Scientist: Which surface does this small helical binder cover?

Colleague: A mostly helical face of bacterioferritin, the bacterial iron-storage protein, where hydrophobic side chains lie among polar and charged ones. The structures are computed, and every effect on binding is a prediction rather than a measurement.

Scientist: Here is the target: MKGNREVINQLNQVLYHHLTAINQYFLHSRMFNDWGIEQLGSAEYKESIRQMKHADKVIERILFLEGLPNLQHLGKLYIGQHTEEVLNCDIRKVKENIEAIKQAVELAEAQQDYVTRDLVQEILEKEEEYWDWLDTQLDLVENVGIENYIQSQI

And the starting binder: QRKISRRQYARIMLIANVARTDSIFGNLDDEEKDKILVEFLQEVFDLTEEEAEELLERFKEEQR

The predicted pose of the binder on its target:
């Protein structure tokens, strides 16, 4: 099915942000494991995998619309040097993802591409869930202090 | 089969894109990188180890 060019271009922007997030979260997972903070390491790994699964669905949709998935362009990774900075880097990344996905929802609806709209809406909901989880972690750091927070994540 | 589908190719390129980042694979040899790629293929696409290894092998043949 030949899709709308603007929709395909925006799906490639969503893909670009997912490729960036995949790498960032995976690296952060390995860093937390190296630091011995295994619960955060597991959380980062699971989110990297979820980003890969979402990227796969976006790729499938681009191919169905007879577009070309751009798998060669990677954005800047936001890499933290300690636990609180990692959480701040991740919330920055998920906010960027949410903005790109919102634009995809709006454009797909405007172009009456309801299947794309539903796909990227589902992804948006999962990104907002992750944003909420990160925001909760930052609130915990503030309320109990970084040392007590790290203790809870070992 | 000596050829993988465009869908399978895109899936492997997705995983291979992750493997190209020095920060993730910087000190790993090719065998270790292949092991991680197989693990990602299994986890993301619900493949058995044998299916993932076969897919990676076919991908490498097409890259030649």
């Amino acid at each position: 099915m030949k899709g709308n060019r603007e929709v395909i271009n925006q799906l490639n922007q969503v893909l670009y942000h997912h490729l960036t997030a995949i790498n960032q979260y995976f690296l952060h997972s390995r860093m937390f494991n190296d630091w011995g903070i295994e619960q955060l390491g597991s959380a980062e790994y699971k989110e990297s995998i979820r980003q890969m699964k979402h990227a796969d669905k976006v790729i499938e949709r681009i191919l169905f619309l007879e577009g070309l998935p751009n798998l060669q362009h990677l954005g800047k990774l936001y890499i933290g040097q300690h636990t609180e900075e990692v959480l701040n880097c991740d919330i920055r990344k998920v906010k960027e993802n949410i903005e790109a996905i919102k634009q995809a929802v709006e454009l797909a609806e405007a172009q009456q591409d309801y299947v794309t709209r539903d796909l990227v809406q589902e992804i948006l909901e999962k990104e907002e869930e992750y944003w909420d989880w990160l925001d909760t972690q930052l609130d915990l750091v503030e309320n109990v202090g970084i040392e007590n927070y790290i203790q809870s994540q070992i | 089969q000596r050829k993988i589908s465009r869908r399978q190719y895109a899936r492997i390129m997705l995983i291979a894109n992750v493997a190209r980042t020095d920060s993730i694979f910087g000190n790993l040899d090719d065998e270790e990188k292949d092991k991680i790629l197989v693990e990602f293929l299994q986890e993301v696409f619900d493949l058995t180890e044998e299916e993932a290894e076969e897919l990676l092998e076919r991908f490498k043949e097409e890259q030649r």

Each step mutates the template, the best design so far. What does I24L+F40E do?

Colleague: The modelled interaction gets weaker. F40, on binder helix 2, lies against the target's F26, Y45, I49 and M52, while I24 has no stable contact. The variant cannot be placed reliably, but a charge probably suits that greasy patch poorly.

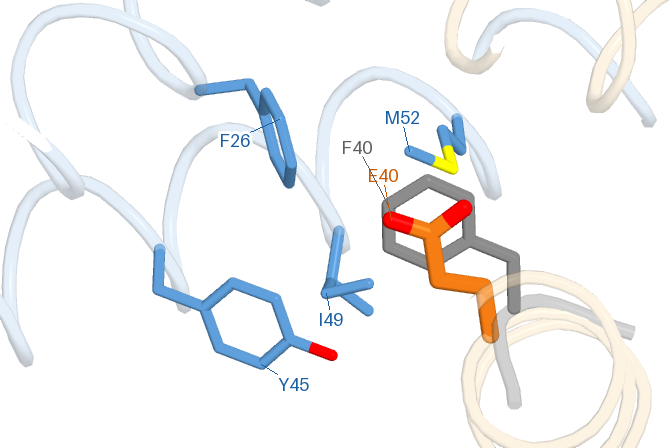
F40E beside target F26, Y45, I49 and M52, with the old side chain gray, the new one orange and target residues blue. Here and below, any dashes link polar atoms that lie close in one sampled model; some don't hold up in repeat predictions, and the text doesn't count them.

Scientist: And L14I+F45P?

Colleague: It is predicted to be strongly deleterious, and its pose is uncertain. L14, on binder helix 1, covers target M52, A55, D56 and I59, and binder F45 meets D56. Isoleucine branches nearer the backbone and proline can disrupt helix 2, so either could be responsible.

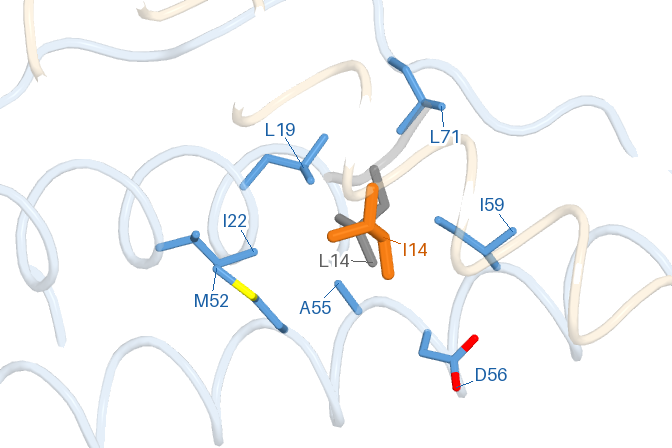
L14I among target L19, I22, M52, A55, D56, I59 and L71.

Scientist: What about R7E+V44I?

Colleague: Predicted binding weakens, with no dependable pose. Binder R7 forms salt bridges with target D56 and E60, which would likely repel a glutamate. Isoleucine also adds bulk where V44 meets the target's I49, M52 and K53.

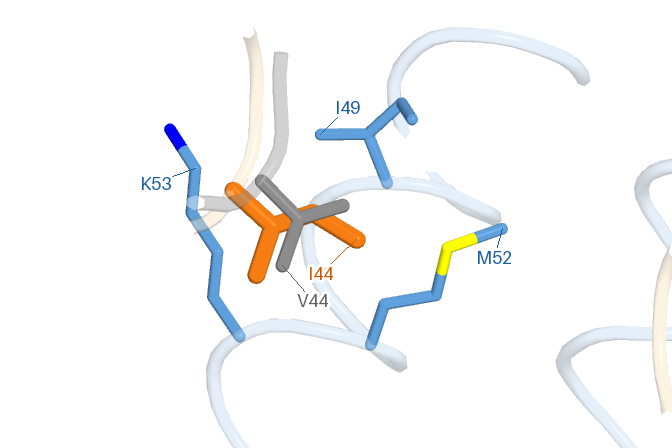
V44I beside target I49, M52 and K53.

Scientist: How does R6V+S23P fare?

Colleague: It is predicted to be neutral, so the template stays. Valine rests on target L63, which R6 only grazes, and the proline brushes target L27. Binder D22 gains the target's F26 and a salt bridge to R30, without a net benefit.

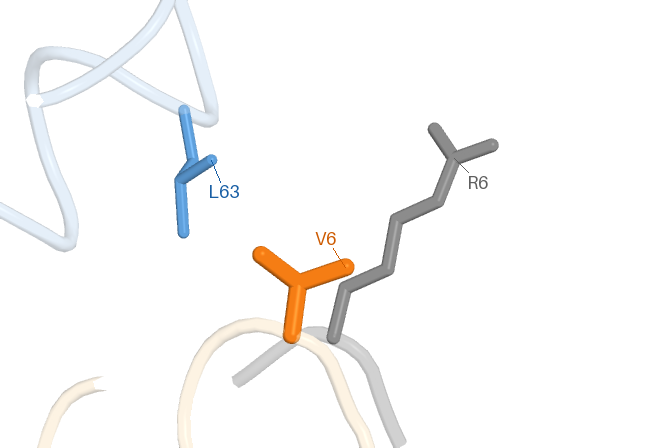
R6V next to target L63.

Scientist: And V18K+E43Q?

Colleague: The modelled interaction gets weaker. Binder V18 touches target M52, and binder E43 touches I49. The new pose is unreliable, though a lysine charge may be unwelcome beside methionine.

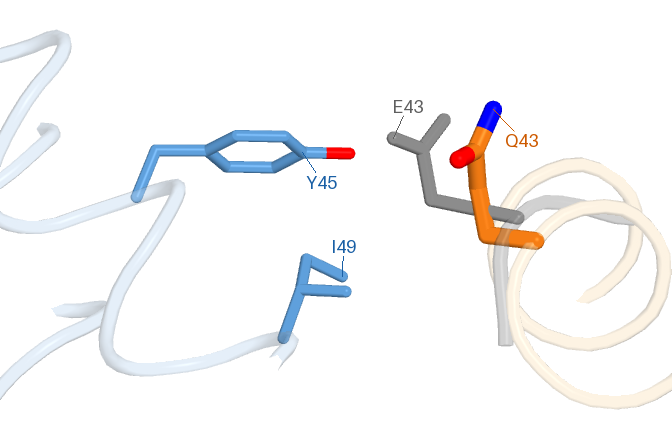
E43Q near target Y45 and I49, with the variant laid onto the earlier pose.

Scientist: What follows from A10R+L14A?

Colleague: That is predicted to be deleterious, leaving the placement uncertain. Alanine removes most of the leucine covering target M52 through I59, while a long arginine replaces a small residue skimming target I59 and L71. Either a cavity or crowding could explain it.

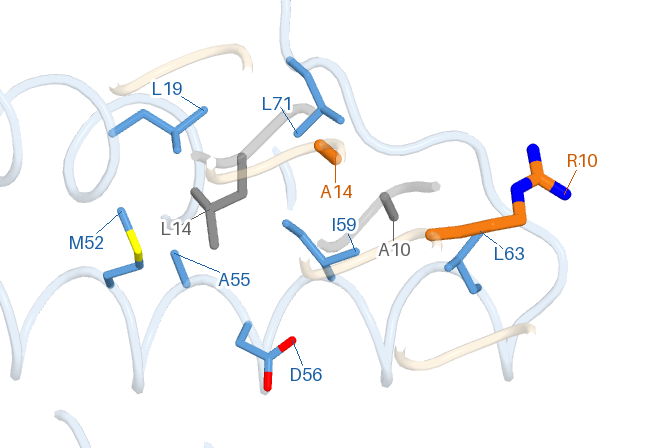
L14A and A10R near target L19, M52, A55, D56, I59, L63 and L71.

Scientist: What of R6W+R7H+E43M?

Colleague: Predicted binding is essentially unchanged. Tryptophan leans on target L63, and methionine on Y45 and I49. Histidine trades the salt bridges for a hydrogen bond to target D56 and contact with E60 and L63, while binder D22 gains F26 and R30. Gains and losses may cancel.

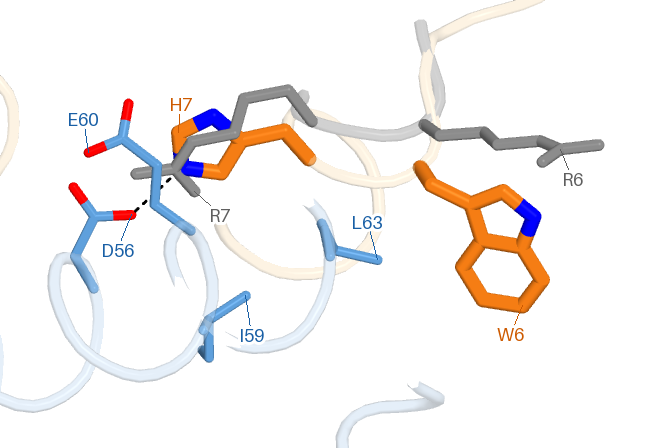
R7H and R6W beside target D56, I59, E60 and L63.

Scientist: And E43D+F59Y?

Colleague: The modelled interaction gets much stronger, and this becomes the template. The shorter aspartate keeps contact with target I49 and adds a hydrogen bond to Y45. Binder N17 also gains target L19 and a hydrogen bond to N23. Position 59, on binder helix 3, makes no lasting contact either way, so aspartate is the likelier contributor, though it is not isolated.

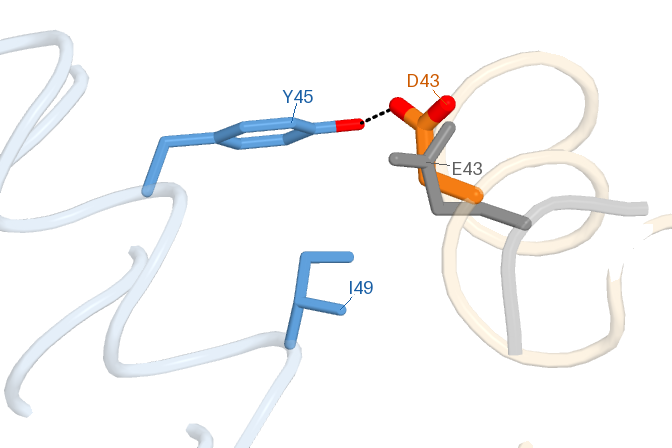
E43D beside target Y45 and I49.

Scientist: What does R6K+T21F do?

Colleague: It is predicted to be beneficial, so both mutations carry forward. On helix 1, phenylalanine gives up threonine's hydrogen bond to target N23 but spans N23, L27 and L77, plausibly burying more hydrophobic surface. Lysine loosens the contact with target L63, while binder N17 gains backbone-mediated hydrogen bonds to L19 and N23.

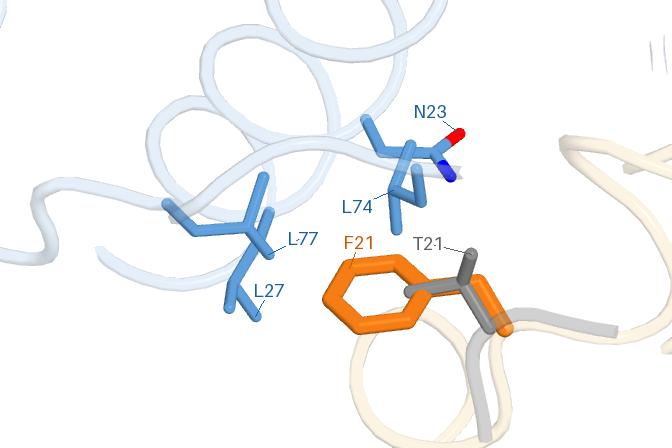
T21F among target N23, L27, L74 and L77.

Scientist: And V18D+L28I?

Colleague: Predicted binding weakens sharply and the pose shifts. Binder V18 now rests on target F26, and loop residue L28 grazes R30, but neither replacement holds a contact. Binder R7 also loses its salt bridge to D56. Aspartate may be too costly to bury there.

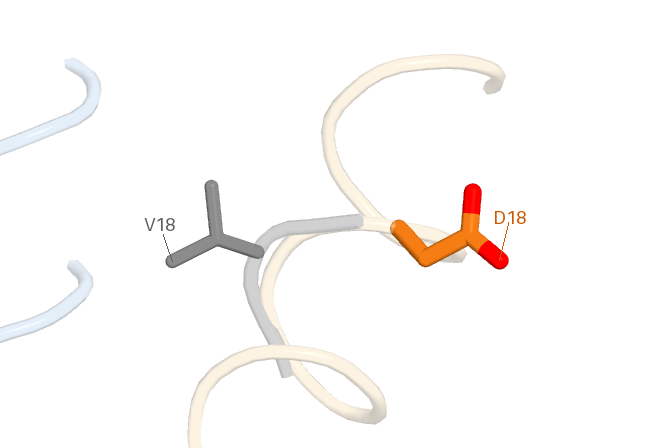
V18D, with the old binder laid onto the new pose and no target residue close enough to draw.

Scientist: What about I24T+D46P?

Colleague: That is predicted to be strongly deleterious. In this template, binder I24 touches target N23, F26, L27 and R30, whereas the smaller, polar threonine keeps only F26. Proline removes a binder loop's salt bridge to target K53. Both losses could matter.

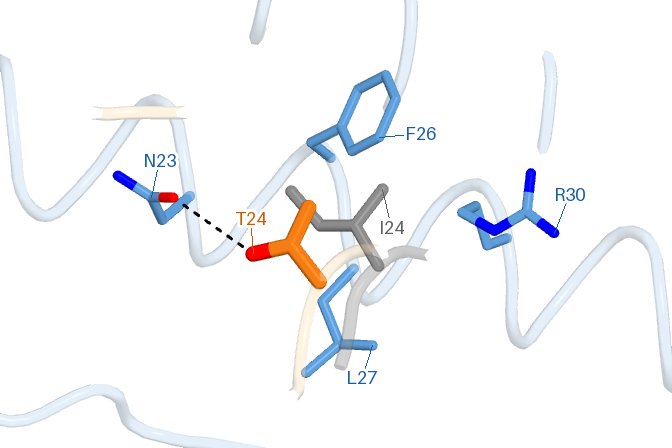
I24T beside target N23, F26, L27 and R30.

Scientist: How does M13Q+D22Y turn out?

Colleague: The modelled interaction gets much weaker. On helix 1, glutamine still meets target L71, but is a more polar partner for leucine than methionine is. Tyrosine reaches target F26, where aspartate has no firm contact, yet binder N17 loses its backbone-mediated hydrogen bonds.

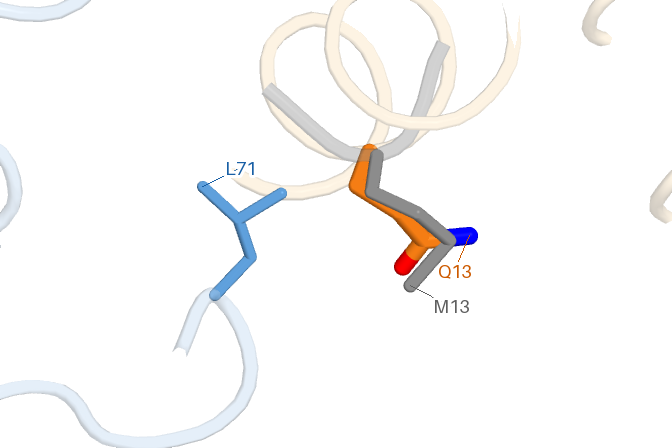
M13Q next to target L71.

Scientist: And V18A+D46E?

Colleague: A large predicted loss. Alanine gives up target F26 and only skims I22, N23 and M52. Glutamate keeps the charge but loses the salt bridge to target K53, suggesting that geometry matters too. Binder F21 also slips off L27.

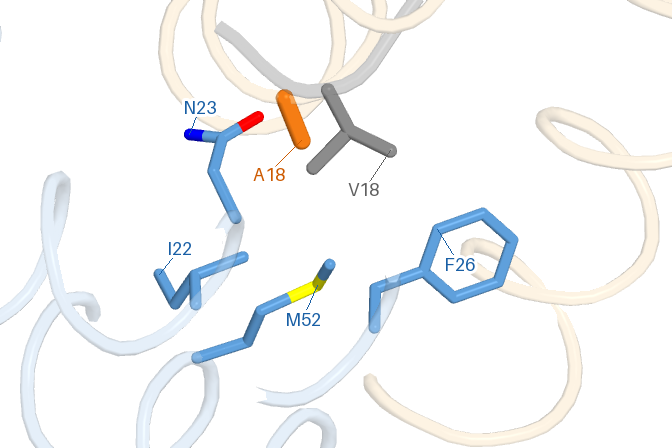
V18A among target I22, N23, F26 and M52.

Scientist: What happens with M13Q+D22Y+I36L?

Colleague: The modelled interaction is far weaker. Glutamine and tyrosine sit as before, and N17 again loses those hydrogen bonds. On helix 2, leucine touches target R30 in place of isoleucine's F26, without rescuing the pair.

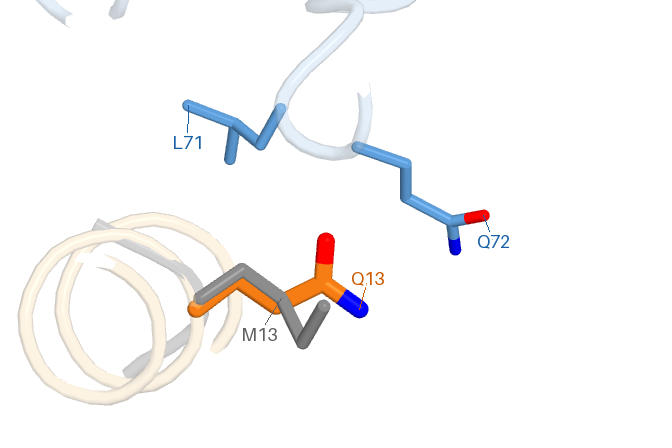
M13Q near target L71 and Q72.

Scientist: And R11T+D22Y+I36L?

Colleague: This is predicted to be beneficial and becomes the template. Threonine replaces a salt bridge to target D56 with a hydrogen bond. Tyrosine now lies across target F26, L27 and R30, hydrogen bonding to R30, and leucine meets F26. Binder L14 moves from M52, D56 and I59 to L19 and L71. The comparison casts suspicion on M13Q, although R11T may instead be what lets tyrosine settle.

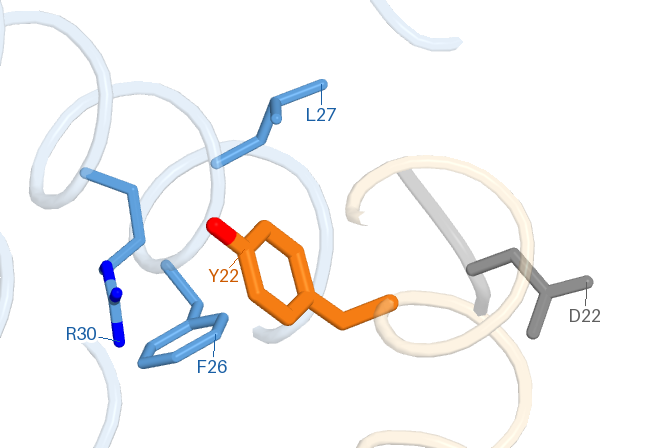
D22Y against target F26, L27 and R30.

Scientist: What does V18A+E39Q do here?

Colleague: It is predicted to be neutral and is not kept. Alanine loosens valine's contact with target I22 and N23, while glutamine, on helix 2, gains a hydrogen bond to Y45. That may compensate, or this template may tolerate alanine better.

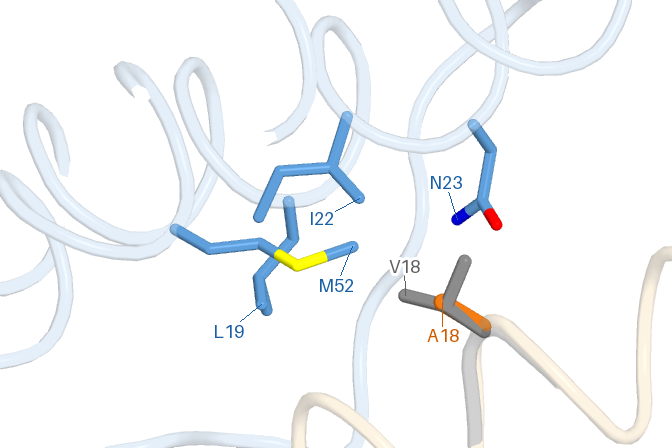
V18A near target L19, I22, N23 and M52.

Scientist: And L36Q+E39R+D43F?

Colleague: The modelled interaction weakens greatly. Glutamine loses target F26, and arginine finds no partner. Phenylalanine still touches target Y45 and I49 but cannot supply aspartate's hydrogen bond, and binder Y22 loses its bond to R30. No single mutation can be blamed.

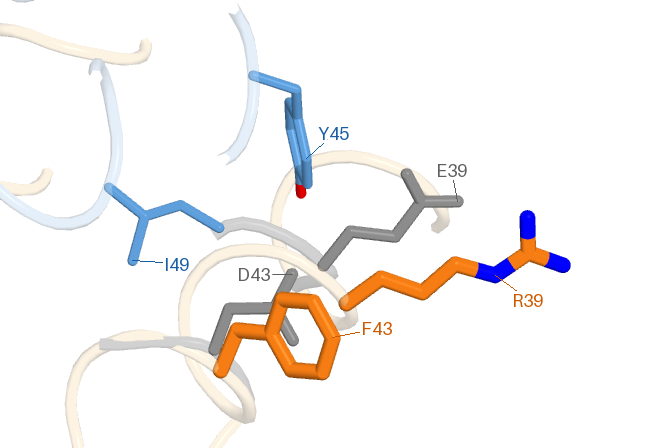
D43F and E39R beside target Y45 and I49.

Scientist: What about S5T+Y22N?

Colleague: It is predicted to be deleterious. Asparagine keeps target F26 but loses L27 and R30. Binder position 5, in a loop, stays clear of the target, so losing the ring's reach is the likelier cause.

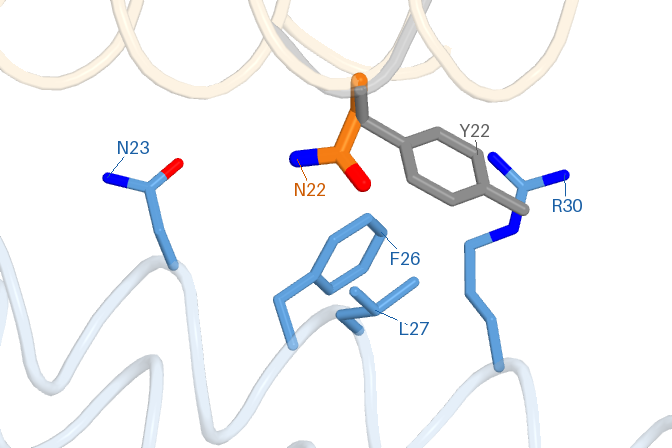
Y22N near target N23, F26, L27 and R30.

Scientist: Which design is best overall?

Colleague: The one combining R6K+R11T+T21F+D22Y+I36L+E43D+F59Y, with a confidently modelled interface and much stronger predicted binding than the start.

Its sequence is: QRKISKRQYATIMLIANVARFYSIFGNLDDEEKDKLLVEFLQDVFDLTEEEAEELLERYKEEQR

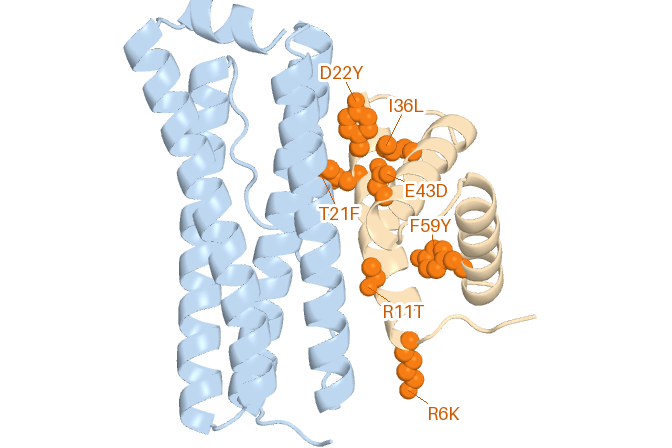
The final complex, with the target pale blue, the binder pale orange and side chains that differ from the start as orange spheres.

Scientist: So what does this target want from a binder?

Colleague: The predictions favor broad hydrophobic coverage with well-placed polar partners. On binder helix 1, that means aromatic rings at 21, against target N23, L74 and L77, and at 22, across F26, L27 and R30. Nonpolar M13, L14, I15 and V18 cover the target's L19, I22, M52 and L71. On helix 2, L36, F40 and V44 cover its F26, Y45, I49 and M52.

For polar contacts, they favor binder R7 facing target D56 and E60, T11 bonding to D56, and a short acceptor at 43 for Y45. They disfavor designs with charges at binder positions 18 or 40, an acid at 7, glutamine at 13 or 36, a trimmed side chain at 14, or proline at 45 or 46. Because mutations come in groups, each single-position preference remains an inference.